Engineer: The target is a DsrE family protein, with this sequence: MAVITVKVSGAPYGSEAFYNTMRFVLAALSEGHEVNVFLLGDAVAAARKGQETPEFPGLLEGAMPNAEELLKSAIRMGARVKACGVCCKQRAITQEDMVEGCSIGSMKDLANWIVYSDKSVDF

The starting minibinder is: GRRERLARIPTDSPAGALEYVVEVFRFLREGGSLTDREIARLFLASDDVIDNVDERDLSEEQRRYYYAIRYYHEYNVRRPQ

Here is the predicted structure of the unmutated complex.
């Protein structure tokens, strides 16, 4: 068991950055590691509540998870999640807009997480 | 039960990943719901299926689920605009 801090700055949709981040995060949590996730830049949008993504016509009875659902599952599996406060403000995202278990954080919080982690990974 | 069957499917090969995906969707069609760990396994397995399974080798049922996952990845995950 290790403590891993993950930093991601890519958008939750339209690029693979958040997808690859969640692949890593969910794999690490499944192996019993402690995971901190810090959302920067466009990645803060992944924390918004009420994301509605299209479903396949007539093919999926239970939708594959979208970015919000992946993040919520990671939180319920024990991930600690913070979103950069400046980045959120710049995008008109408030604490009330975010999924339960995600909080506003600062670059000081990220620095402390990295200092007290065994490893850090950027996406 | 079916949940226990899901847990026994090894997903360290493309064939196992495909089997897991198919069994998950069957479970969902029967009114099941996934735990967070099952969601994580599905998400990870679906990527392996898209990257490594030849659709020409699939049964009709397998192909339906393959296309569903492909649309998910192209539309929601891998499709830069």
């Amino acid at each position: 068991m290790a403590v891993i801090t993950v930093k991601v700055s890519g958008a939750p949709y339209g690029s693979e950055a958040f997808y690859n981040t969640m692949r890593f995060v969910l794999a690490a949590l499944s192996e019993g590691h402690e995971v901190n996730v810090f959302l920067l830049g466009d990645a803060v949008a992944a924390a918004r509540k009420g994301q509605e993504t299209p479903e396949f016509p007539g093919l999926l009875e239970g939708a594959m998870p979208n970015a919000e659902e992946l993040l919520k599952s990671a939180i319920r599996m024990g991930a600690r999640v913070k979103a950069c406060g400046v980045c959120c403000k710049q995008r008109a995202i408030t604490q009330e807009d975010m999924v339960e278990g995600c909080s506003i954080g600062s670059m000081k919080d990220l620095a402390n997480w990295i200092v007290y982690s065994d490893k850090s990974v950027d996406f | 039960g079916r949940r226990e069957r899901l847990a026994r499917i090894p997903t360290d090969s493309p064939a196992g990943a495909l089997e897991y995906v198919v069994e998950v969707f069957r479970f969902l069609r029967e009114g099941g719901s996934l735990t967070d760990r099952e969601i994580a396994r599905l998400f990870l397995a679906s990527d392996d299926v898209i990257d490594n399974v030849d659709e020409r080798d699939l049964s009709e049922e397998q192909r339906r689920y393959y296309y569903a996952i492909r649309y998910y990845h192209e539309y929601n995950v891998r499709r830069p605009q």

Analyst: Every structure and outcome here is a computed prediction, and none comes from an experiment.

Engineer: What does I39A+L42E do in the first round?

Analyst: It makes a poorer predicted binder. In the binder's third helix, Ile39 rests against the target's Pro65 and Leu42 against its Met64. The variant has no reliable pose, but shrinking one hydrophobic side chain and charging the other plausibly weakens that nonpolar patch.

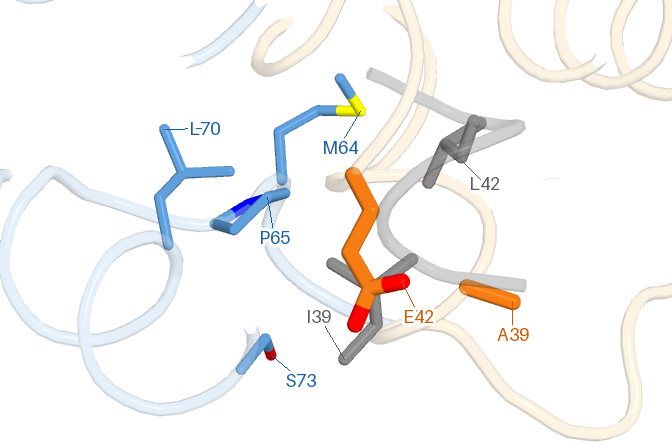
I39A+L42E laid onto the earlier pose near Met64 and Pro65, with old side chains gray, new ones orange and target residues blue. Here and below, any dashes link polar atoms that lie close in one sampled model; the text counts only contacts that most of the models share.

Engineer: How does L44I+I69E+N76S compare with the start?

Analyst: It is also a poorer predicted binder. The binder's Leu44 lies against the target's Arg23 and Ala27, while its Ile69 has no consistent contact and its Asn76 only grazes the target. Isoleucine's branching might fit less well at 44, but the placement is uncertain and no single mutation can be blamed.

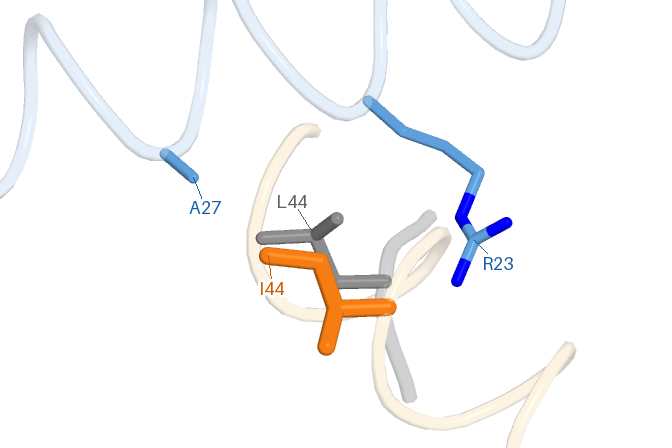
L44I overlaid on the earlier pose, beside the target's Arg23 and Ala27.

Engineer: And H73L+R78V?

Analyst: The predicted binder is poorer. His73, in the binder's fourth helix, touches the target's Tyr19, and Arg78, in the loop beyond, meets target Glu16 and hydrogen-bonds to Tyr19. No dependable pose emerges, though neither replacement side chain can hydrogen-bond, which may matter beside these polar groups.

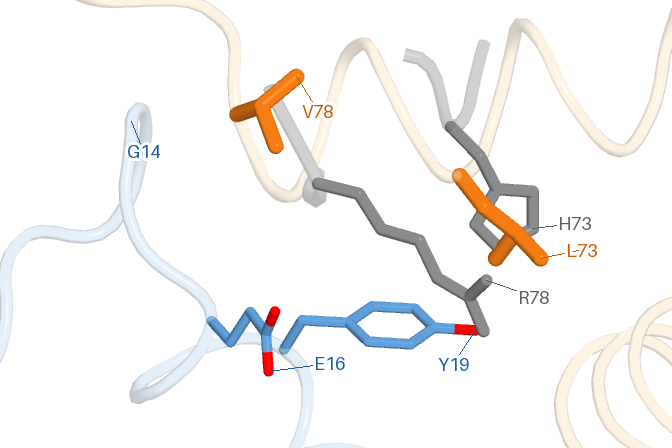
H73L+R78V with the target's Gly14, Glu16 and Tyr19.

Engineer: What about Y67E+Y72H, both in the fourth helix?

Analyst: That gives a better predicted binder and becomes the best design so far. Binder position 67 has no stable contact before or after. His72 keeps tyrosine's contact with target Met64 and its hydrogen bond to the Pro65 backbone, but no longer packs against that proline.

Elsewhere, the binder's Tyr71 reaches target Glu55 and its Val77 reaches Glu16, while its Arg78 loses the bond to Tyr19. The smaller ring may let the helix settle differently, but either mutation could be responsible.

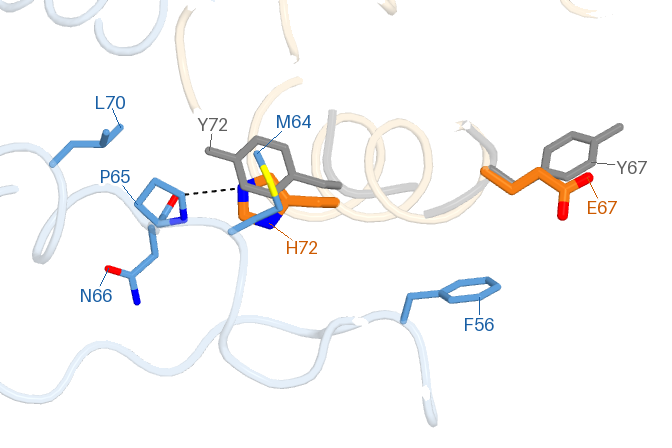
Y67E+Y72H with the target's Phe56, Met64 and Pro65.

Engineer: Building on that, what happens with A40M+R79K?

Analyst: The result is a far poorer predicted binder, with no trustworthy pose. The binder's Ala40 sits against the target's Leu26 and Met77, whereas its Arg79 only brushes Gly14. Crowding by the longer methionine seems the likelier cause, though this pair doesn't isolate it.

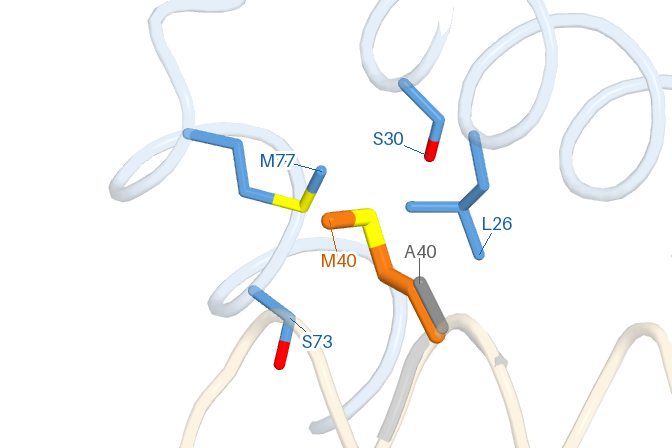
A40M superimposed on the earlier pose, near the target's Leu26 and Met77.

Engineer: What does D36N+F43H give?

Analyst: A much poorer predicted binder. In the third helix, the binder's Asp36 forms a salt bridge with target Arg76 and a hydrogen bond with Ser73. Its Phe43 nestles among the target's Tyr19, Met22, Arg23, Leu26 and Leu70. The variant can't be placed reliably, but asparagine lacks the charge and histidine is smaller and more polar, so both could cost something.

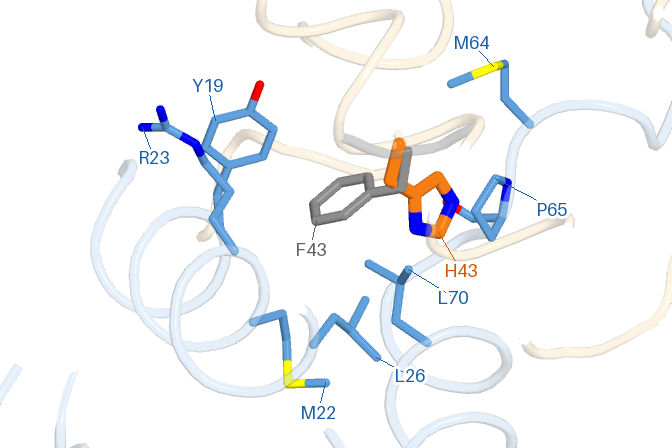
F43H laid onto the earlier pose among the target's Tyr19, Met22, Arg23, Leu26 and Leu70.

Engineer: How does Y71K+R78H fare?

Analyst: It comes out a poorer predicted binder. The binder's Tyr71 covers the target loop at Pro54, Glu55 and Phe56, while lysine touches Leu59 instead. His78 exchanges arginine's salt bridge to target Glu16 for a hydrogen bond and packing. Binder Asp47 also stops packing on target Tyr19, and binder Ala68 on Phe56. Losing the broad ring or the charge pair could explain the drop.

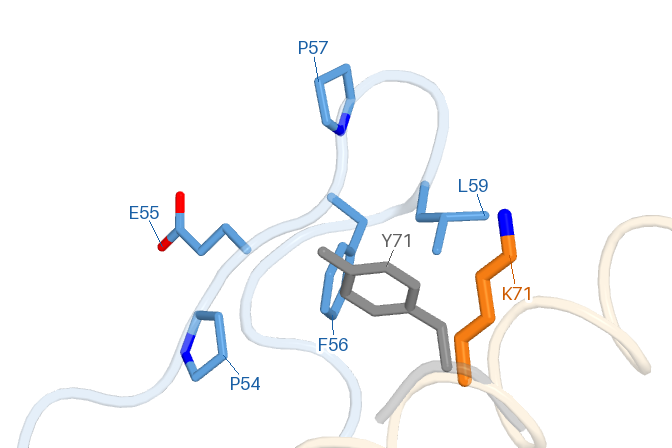
Y71K beside the target's Pro54, Glu55, Phe56 and Leu59.

Engineer: And F43M on its own?

Analyst: This too is a poorer predicted binder. Methionine keeps the target's Tyr19 and Leu70 and picks up Pro65, but lets go of Met22, Arg23 and Leu26. A new hydrogen bond from binder Arg37 to the backbone of target Ser30 doesn't make up for it. The site seems to favor a broad, rigid ring over a flexible hydrophobic chain.

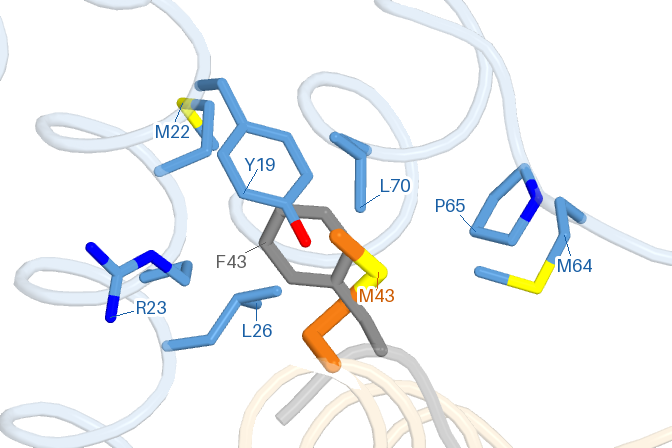
F43M with the target's Tyr19, Met22, Arg23, Leu26, Pro65 and Leu70.

Engineer: What comes of A68F+R78Y?

Analyst: It yields a far poorer predicted binder, whose position on the target is uncertain. The binder's Ala68 lies against target Phe56 and Leu60, where a large ring may not fit. Tyrosine at 78 also cannot keep the salt bridge to target Glu16.

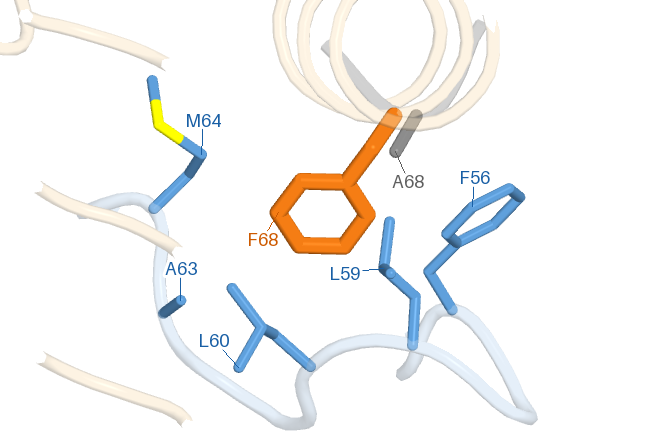
A68F near the target's Phe56, Leu59 and Leu60.

Engineer: Where does L42F+F43M+R78M land?

Analyst: It is a much poorer predicted binder than the best design so far, without a convincing pose. F43M was already unfavorable alone. Putting a bulkier residue where binder Leu42 meets target Met64, and removing the charge that pairs with target Glu16, may add to the loss.

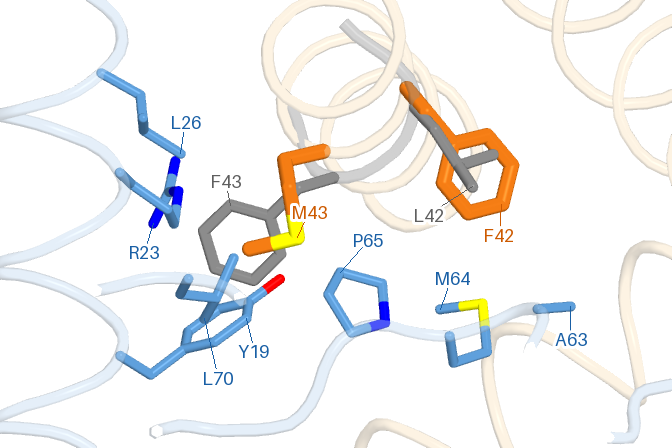
L42F+F43M with the target's Tyr19, Leu26, Met64 and Leu70.

Engineer: What about just R79H?

Analyst: As a predicted binder it is about the same, so the mutation isn't kept. In the binder's terminal loop, arginine skims the target's Gly14 and histidine packs against it. That closer contact apparently adds little at the edge of the interface.

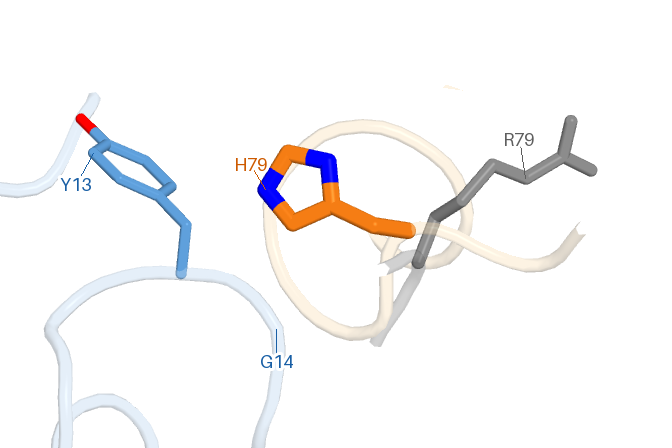
R79H beside the target's Tyr13 and Gly14.

Engineer: And N76M, near the end of the fourth helix?

Analyst: That makes a far better predicted binder, now the best design so far. The binder's Asn76 was hydrogen-bonding to target Thr53 and the Pro54 backbone. Methionine instead reaches in among the target's Tyr13, Tyr19, Asn66 and Ala67, and its backbone hydrogen-bonds to that of Gly14. Binder Tyr75 also gains contact with Tyr13.

This lone mutation earns the credit. Burying a flexible nonpolar side chain between aromatic rings probably outweighs the polar bonds given up.

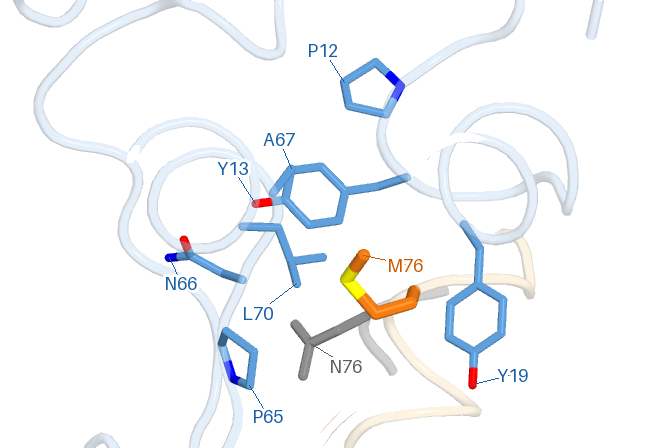
N76M among the target's Tyr13, Tyr19, Asn66 and Ala67.

Engineer: With Met76 in place, what does L42I+L44A do?

Analyst: The predicted binder is far poorer. Ile42 still touches the target's Met64, but Ala44 loses leucine's hold on Arg23 and Ala27. Binder Ala40 also parts from target Met77, and binder Ile69 from Met64. Alanine looks too short at 44, though the altered shape at 42 may contribute.

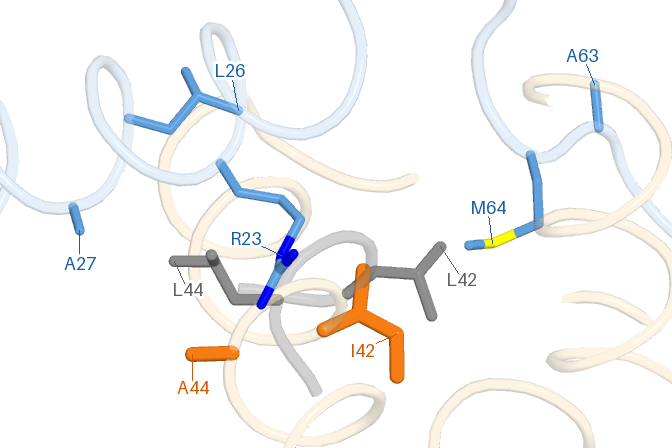
L42I+L44A with the target's Arg23, Ala27 and Met64.

Engineer: How about R29D+R37I?

Analyst: It gives a poorer predicted binder. Arg29, in the binder's second helix, leans on target Leu60, which the short aspartate hardly reaches. Binder position 37 is marginal either way, grazing the target's Leu29, Ser30 and Met77 as arginine and only Met77 as isoleucine. Packing of binder Asp47 on target Tyr19 and binder Ala68 on Phe56 also disappears, so the effect may spread beyond the mutated sites.

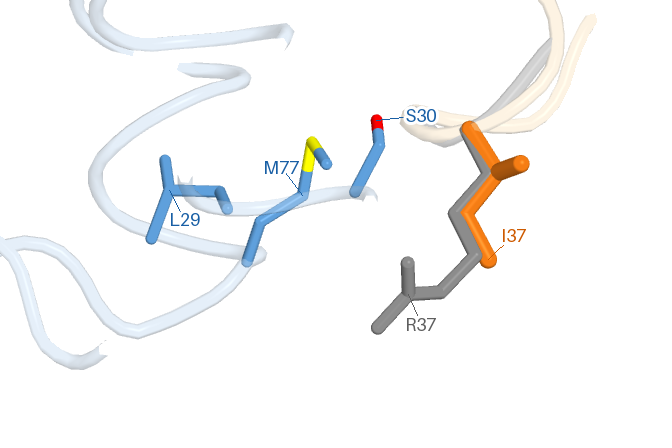
R37I near the target's Leu29, Ser30 and Met77.

Engineer: What is the outcome for D47Y+A68I+R79P?

Analyst: A better predicted binder, which takes over as the best design so far. Tyr47 still packs against the target's Tyr19 and Arg23, although aspartate's hydrogen bond and salt bridge to them are gone. Ile68 keeps alanine's contacts with target Phe56 and Leu59 and adds Leu60, while binder Tyr65 shifts from Leu59 to Leu60. Pro79, like arginine, scarcely meets target Gly14. Fuller hydrophobic packing is a plausible reason, but the mutations' shares can't be separated.

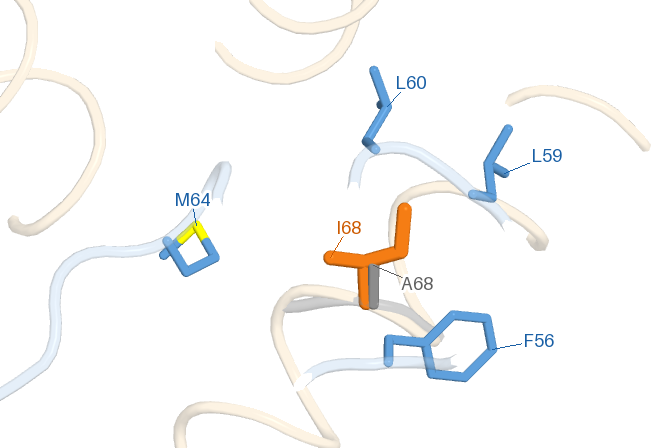
A68I with the target's Phe56, Leu59 and Leu60.

Engineer: From there, what happens with Y65L+I68Y?

Analyst: It becomes a far poorer predicted binder. The binder's Leu65 touches target Leu59 instead of Leu60, and its Tyr68 trades Leu60 for Met64, so both leave Leu60. Binder Glu67 loses target Phe56, and binder Tyr71 loses Glu55. As with phenylalanine earlier, a ring at 68 may be too bulky, but neither appears without another mutation.

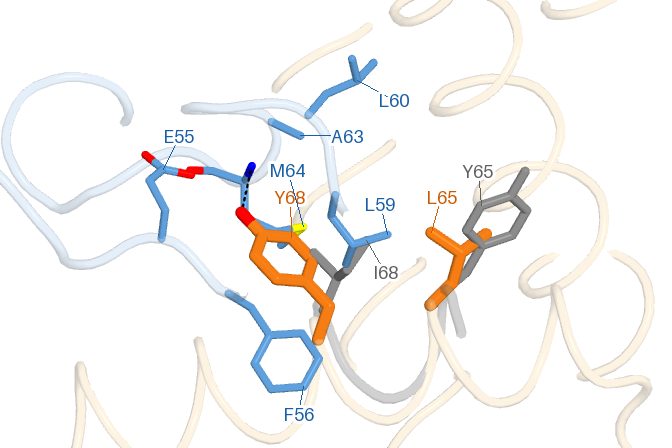
Y65L+I68Y with the target's Phe56, Leu59, Leu60 and Met64.

Engineer: And A40L?

Analyst: That alone makes a much poorer predicted binder, with no reliable pose. The binder's alanine fits against target Leu26 and Met77, and leucine presumably needs more room than they leave. This supports crowding as the explanation for the earlier methionine variant too.

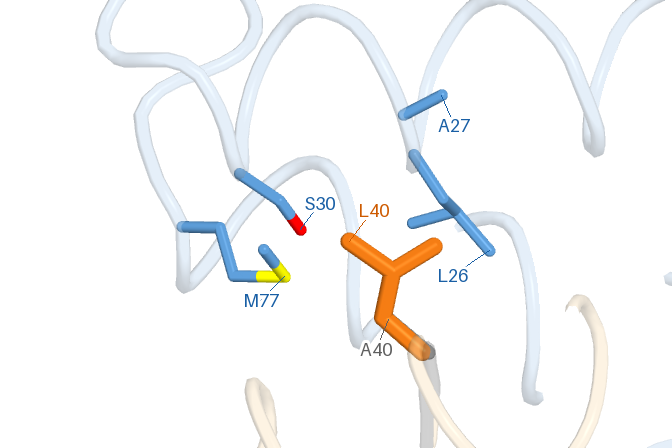
A40L overlaid on the earlier pose, beside the target's Leu26 and Met77.

Engineer: Which design is best overall?

Analyst: The one carrying Y67E+Y72H, N76M and D47Y+A68I+R79P. It is a far better predicted binder than the start, and its interface is modelled with confidence.

Its sequence is: GRRERLARIPTDSPAGALEYVVEVFRFLREGGSLTDREIARLFLASYDVIDNVDERDLSEEQRRYYEIIRYHHEYMVRPPQ

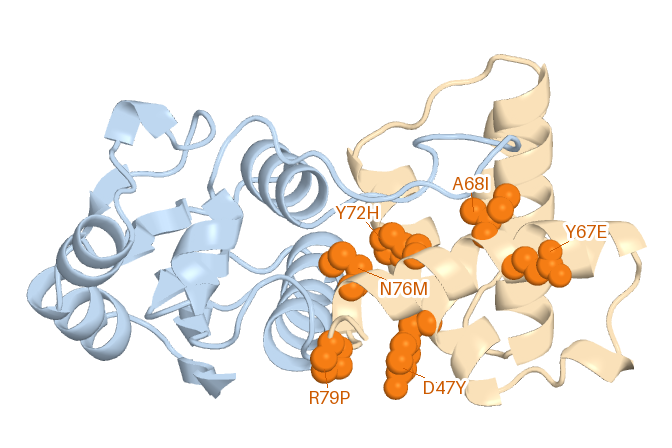
The final complex, with the target pale blue, the binder pale orange and side chains that differ from the start as orange spheres.

Engineer: So what does this target want from a binder?

Analyst: The predictions favor closely fitted hydrophobic side chains on the binder's third and fourth helices. The clearest preferences are methionine at 76, reaching the target's Tyr13 and Tyr19, phenylalanine at 43, among Tyr19, Met22, Leu26 and Leu70, and a small alanine at 40, against Leu26 and Met77.

Combined mutations give softer support for the binder's Ile39, Leu42 and Leu44, its Ile68 against the target's Phe56 loop, and rings at its positions 47, 65 and 71. They also favor keeping the binder's polar links: Asp36 to target Arg76, His72 to the Pro65 backbone, and Arg78 near Glu16. Binder position 79 looks tolerant.

The predictions argue against added bulk at 40 or losing the phenyl ring at 43 and, less firmly, against aromatics at 68, charge at 42 or a short side chain at 44.